The surface that this nanobody covers is a patch of strands and adjoining loops, with aromatic and aliphatic side chains beside exposed backbone groups. It belongs to a rosid protein of the WD40-repeat-containing domain superfamily, and the sequence may be just one domain of that protein.

Target sequence: MRRGRDVLTQKDGRDPSHSGLKWSTKGKVENLAWDPHSEHSFVASLKDGTVKSFDIRAADLSPSFTFHANDGEVSSISYNIHAPNLLAMGSADESVKLWDLSNNQPSWIARHLPNAGIVFSVSFSADCPFLLDVGGSEGKLKVWDTLSDTGVSRRYGSNRP

Starting nanobody: QVQLVESGGGLVRTGGSLRLSCAASGSISSLDIFKWYRQAPGLQREWIATIAEGGRTAYASSVEGRFTGSRENEETVYLYLNNLEPEDTAVYYCEVWLLRTGESYWGQGTQVTVSS

Residues are numbered sequentially along each chain, not by an antibody scheme. All structures and binding effects here are computed, not measured.

At the start, the binder's CDR2 lies over target W34, H40 and I56, while its K35 and Y37 hydrogen-bond to the target backbone from A58 to D60. In CDR3, W97 rests against target W23, F42, F54 and L61. Each round alters the best design so far, called the reference.

Problem: What happens with L99→P in the binder's CDR3?

Solution: Predicted binding is greatly reduced, so the starting design remains the reference. Leucine lies against target V29 and L32, whereas the proline variant cannot be placed reliably. Proline probably both removes this nonpolar contact and constrains the loop.

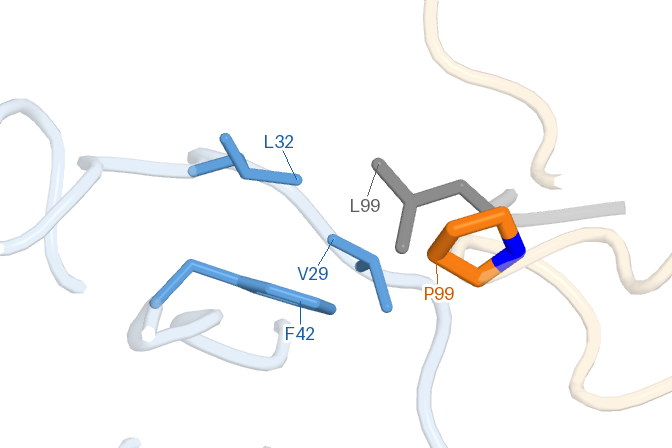
L99→P is overlaid on the earlier pose near target V29, L32 and F42, with the old side chain gray, the new one orange and target residues blue. Each close-up shows one of several predicted models, with close polar atoms joined by dashes; the discussion ignores those that don't recur across predictions.

Problem: How does T57→R in CDR2 fare?

Solution: It is predicted to be advantageous and enters the reference. Both residues hydrogen-bond to target H40 through their own backbone, so that contact does not explain the gain. The binder shifts, its K35 gaining a bond to the backbone of target A59 while its L99 eases off target V29.

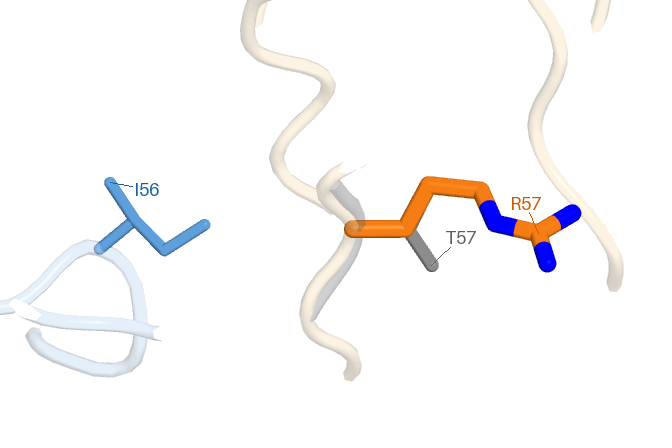
T57→R is shown beside target I56.

Problem: Does a larger side chain suit CDR3, as in L99→W?

Solution: The replacement is predicted to be severely damaging and is discarded. In this reference, leucine only grazes target W23, V29 and L32, and with tryptophan no dependable binding arrangement emerges. The double ring may be too bulky for the space.

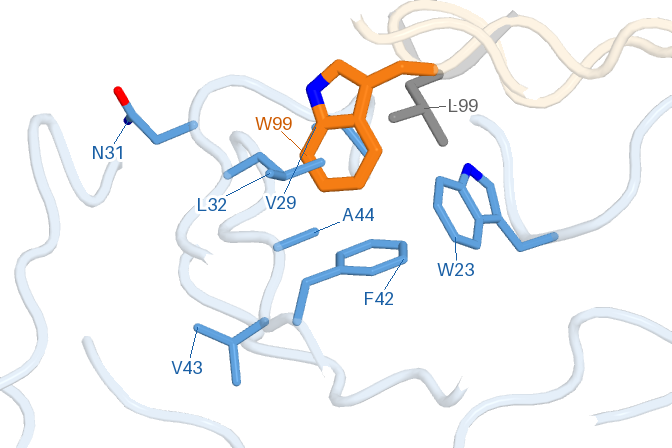
L99→W is overlaid on the earlier pose among target residues including W23, V29, L32 and F42.

Problem: What follows from pairing R56→L in CDR2 with G102→V in CDR3?

Solution: Predicted binding falls sharply, and neither is kept. Binder R56 normally lies against target W34 and hydrogen-bonds to the E39 backbone, while binder G102 shares a backbone bond with target K22. The variant's position is uncertain, and the two effects cannot be separated.

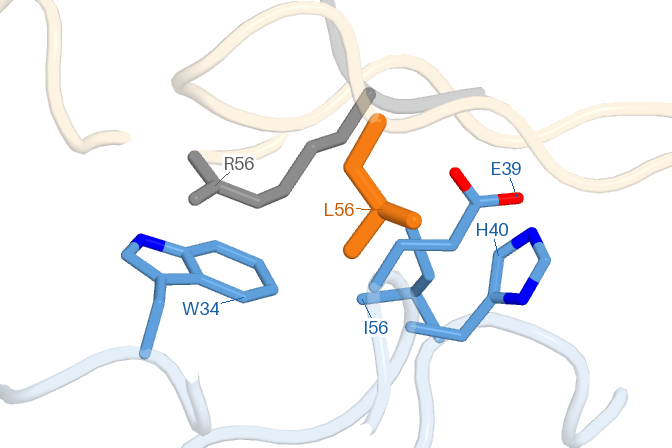
R56→L is overlaid on the earlier pose by target W34, E39, H40 and I56.

Problem: What does A52→L do in CDR2?

Solution: It is predicted to be very damaging, and alanine stays. Leucine touches the same target residues, W34 and I56, but the binder moves. Its E53 loses both a hydrogen bond and close contact with W34, although its R100 gains a bond to the backbone of target V29. The extra bulk seems to push the neighbouring residue out of place.

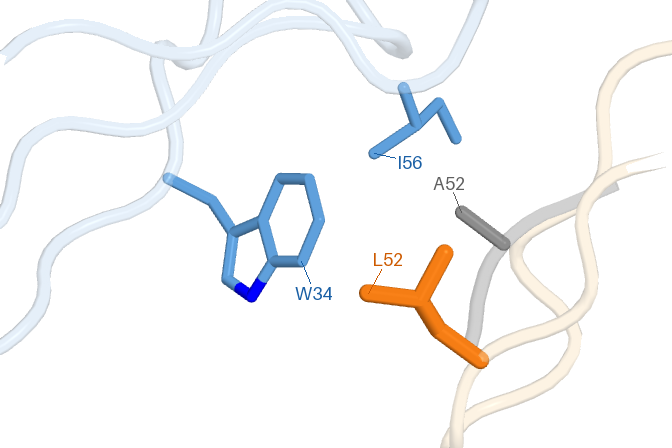
A52→L appears with target W34 and I56.

Problem: How do L31→S in CDR1 and T101→D in CDR3 perform together?

Solution: Predicted binding is improved, and both join the reference. Position 31 has no lasting target contact in either form, while position 101 moves from brushing target L21 to brushing G27 and K28. As the binder shifts, its W97 reaches target T25, and its L99 settles against target V29 with a backbone-to-backbone hydrogen bond. Better seating of CDR3 may explain the gain, but neither replacement can be credited alone.

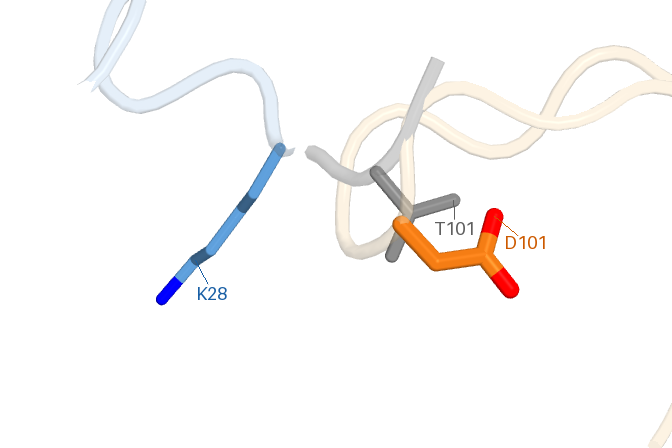
T101→D is drawn beside target K28.

Problem: What if R56→G removes a CDR2 side chain altogether?

Solution: Predicted binding is much reduced, so arginine stays. Glycine cannot reproduce its reach across target W34 to the E39 backbone, and the variant finds no convincing position. Added loop flexibility may also contribute.

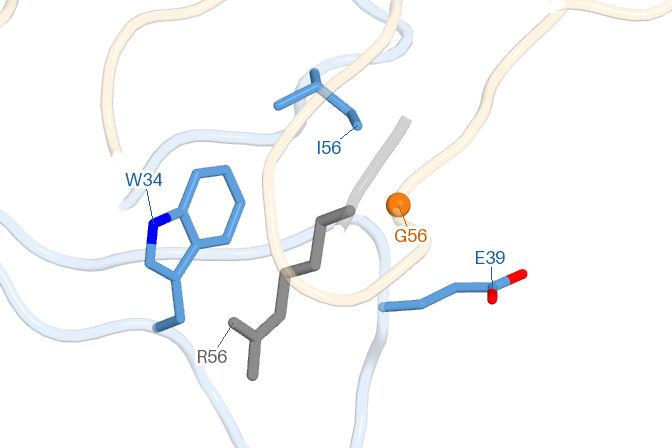
R56→G is shown with target W34, E39 and I56.

Problem: And a small polar residue there, R56→S?

Solution: This too is predicted to be strongly damaging and is dropped, again without a reliable placement. Serine can hydrogen-bond but is probably too short to cover target W34 and reach E39. Arginine's combination of length and a polar tip is missing from serine, glycine and leucine alike.

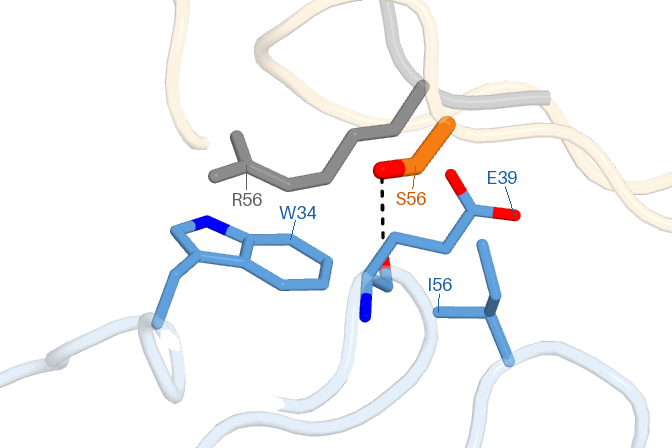
R56→S appears near target W34, E39 and I56.

Problem: What comes of exchanging isomers in CDR1, I33→L?

Solution: Predicted binding is reduced, and the reference stands. Isoleucine sits against target F42, whereas the variant docks differently, with leucine against target C128 and L131. The two are similarly hydrophobic, which suggests that side-chain shape matters here.

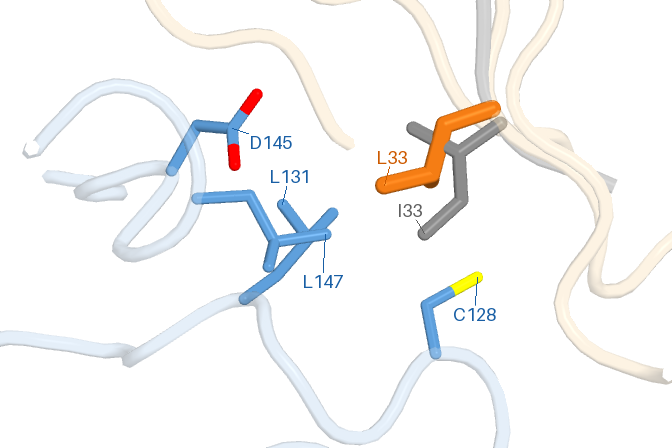
I33→L is drawn with target C128, L131, D145 and L147.

Problem: How does CDR3 respond to D101→Y?

Solution: The replacement is predicted to be tolerated but offers no clear gain, so aspartate remains. Aspartate skims target G27 and K28, tyrosine skims only K28, and binder Y105 picks up contact with target G20. This peripheral position apparently does not require a negative charge.

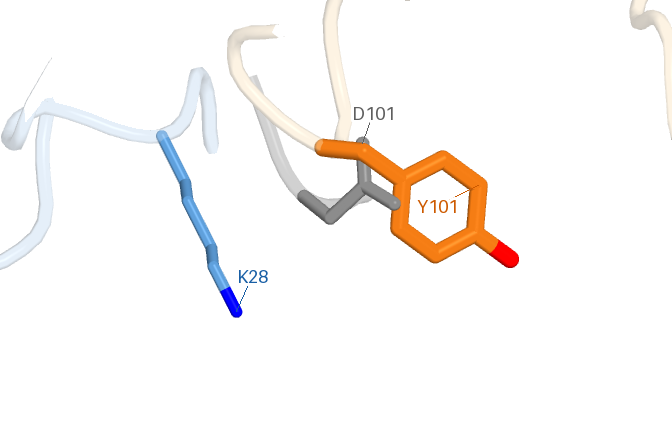
D101→Y is shown next to target K28.

Problem: What is the effect of E53→N in CDR2?

Solution: Predicted binding drops steeply, and glutamate is retained. Glutamate lies against target W34 and hydrogen-bonds to it, while asparagine makes only faint contact. Being shorter and uncharged, it probably engages the tryptophan's ring NH poorly.

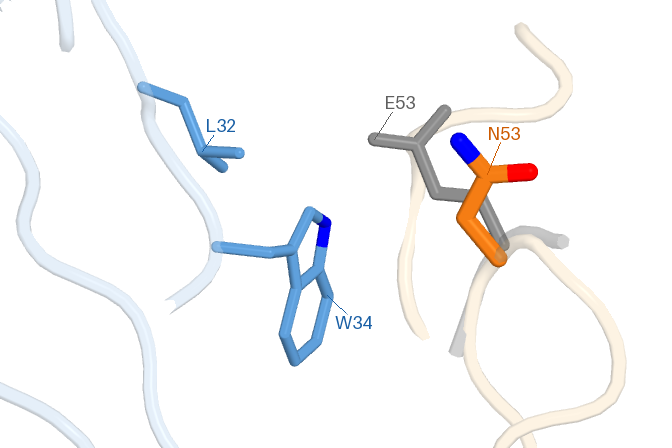
E53→N appears with target L32 and W34.

Problem: What if E53→N comes with D101→T in CDR3?

Solution: The pair is predicted to be highly damaging and is set aside. The binder shifts, the hydrogen bond to target W34 is again missing, and threonine merely brushes target K28. Given the previous round, E53→N could account for the loss by itself.

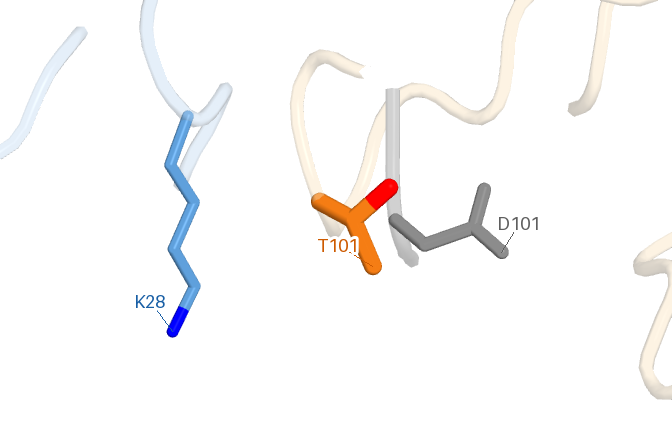
D101→T is drawn near target K28.

Problem: Where does G102→K in CDR3 lead?

Solution: Predicted binding is greatly reduced, so glycine stays. In the current reference its backbone hydrogen-bonds to target S24. The lysine variant adopts another orientation, with the new side chain against target R160. The loop may need glycine's small size or flexibility, which would also fit the earlier pair containing valine.

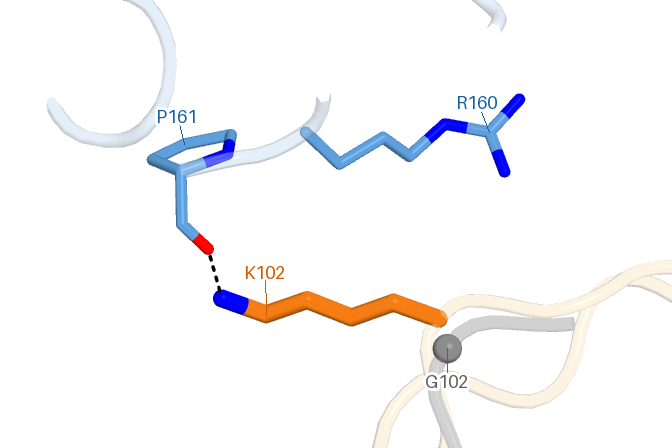
G102→K is shown with target R160 and P161.

Problem: How does a polar residue of similar size fare in CDR3, with L99→N?

Solution: It is predicted to be damaging and is not kept. Asparagine preserves the backbone bond and contact with target V29 but loses target L32. Together with proline and tryptophan, this suggests a preference for a medium-sized hydrophobic residue with an unconstrained backbone.

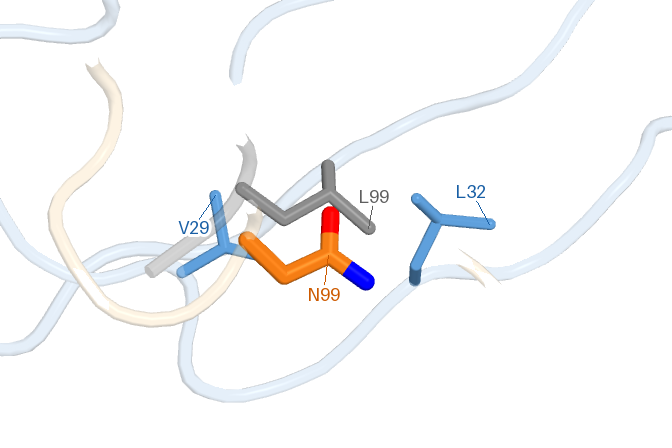
L99→N appears beside target V29 and L32.

Problem: What results from F34→M in CDR1 plus E53→T in CDR2?

Solution: Predicted binding is far weaker, and both are discarded. Binder position 34 has no persistent target contact before or after. Threonine loses glutamate's hold on target W34, and the binder sits differently. That echoes E53→N, although methionine could also disturb the nanobody's own core.

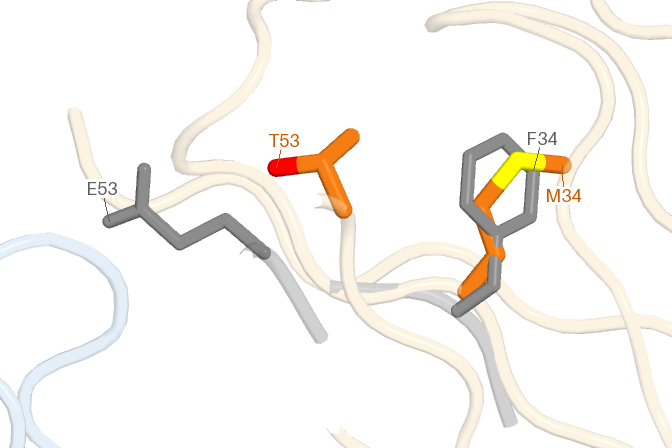
E53→T and F34→M are shown with no target residue near enough to draw.

Problem: What does E95→F do at the base of CDR3?

Solution: It is predicted to be advantageous and becomes part of the reference. Glutamate hardly reaches target W23, whereas phenylalanine nestles against both W23 and L61. A ring plausibly suits these nonpolar neighbours better than a charge does. The binder also shifts, adding a bond from its K35 to the backbone of target I56, and contacts from its Y37 to target A59 and its L99 to target F42.

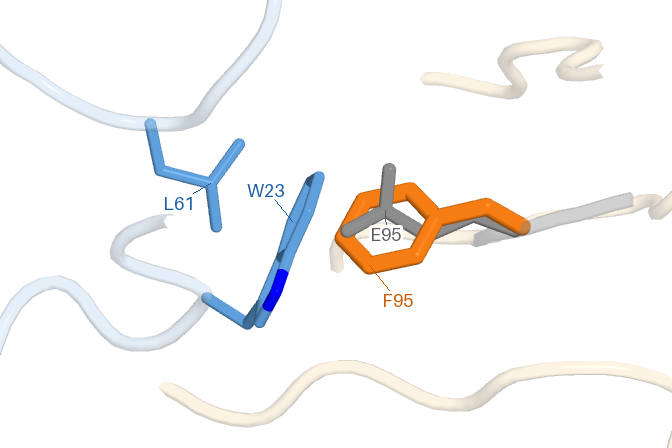
E95→F is drawn with target W23 and L61.

Problem: How does D101→T in CDR3 behave on its own?

Solution: Predicted binding is reduced, and aspartate stays. Aspartate lightly touches target K28, and threonine is just as loosely placed by G27 and K28. The binder moves, its L99 gaining target L32 and its W106 losing target P16. Lost charge is an incomplete explanation, since tyrosine is tolerated in an earlier reference, and the contacts leave the cause unclear.

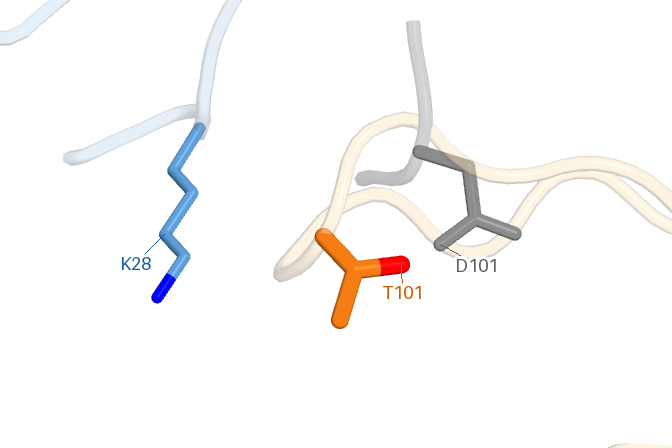
D101→T appears next to target K28.

Problem: What about S104→A with Y105→D, both in CDR3?

Solution: Predicted binding is essentially unchanged, and the reference is kept. Serine hydrogen-bonds to the backbone of target W23, while alanine bonds to it through its own backbone and also rests against that residue. Tyrosine has no stable contact, and aspartate only grazes W23. The binder shifts and its K35 loses the bond to target I56, so gains and losses may cancel.

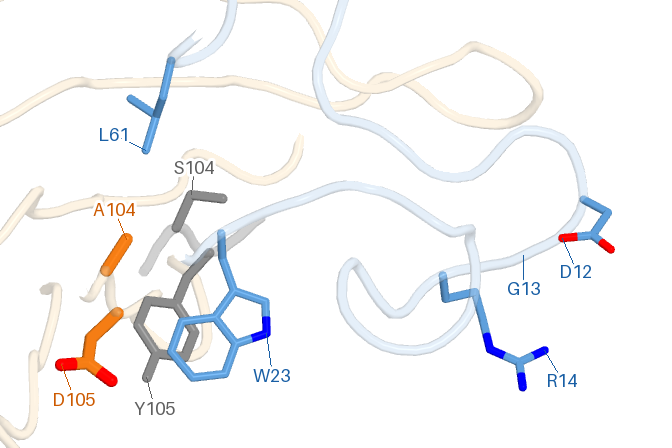
S104→A and Y105→D are shown with target D12, G13, R14, W23 and L61.

The best design overall carries L31→S, T57→R, E95→F and T101→D. Its predicted binding is greatly improved over the start, and its interface is modelled with confidence.

Final nanobody: QVQLVESGGGLVRTGGSLRLSCAASGSISSSDIFKWYRQAPGLQREWIATIAEGGRRAYASSVEGRFTGSRENEETVYLYLNNLEPEDTAVYYCFVWLLRDGESYWGQGTQVTVSS

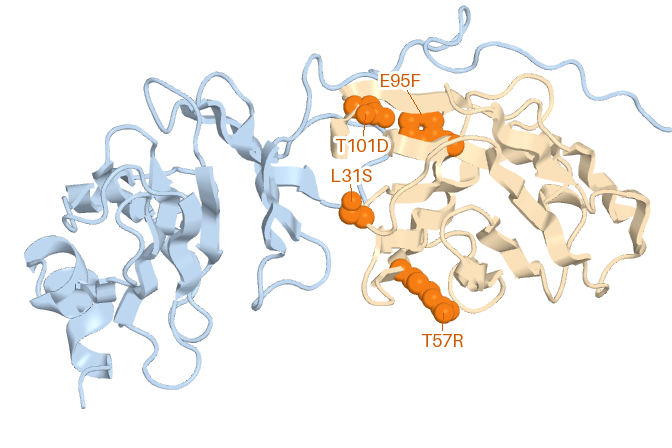
The whole final complex has the target in pale blue and the binder in pale orange, with side chains that differ from the start as orange spheres.

For this target, the predictions favor a close-fitting CDR2 around target W34: a small residue at binder position 52, glutamate at 53 to hydrogen-bond with the ring, and arginine at 56 to cover it and reach the target's E39 backbone. Arginine is also preferred to threonine at 57, for less obvious reasons.

On the nonpolar patch around target W23, V29, F42 and L61, they favor isoleucine at binder position 33, phenylalanine at 95 and leucine at 99. Binder W97 spans this patch, while K35, Y37, W47, T50 and A58 hold the target loop from I56 to A59, though no round tests these residues.

Binder positions 101, 104 and 105 allow some variation, although threonine at 101 fares worse than aspartate. The predictions argue against enlarging A52 or G102, shortening E53 or R56, changing the branching of I33, or putting proline, a bulky ring or a polar side chain in place of L99.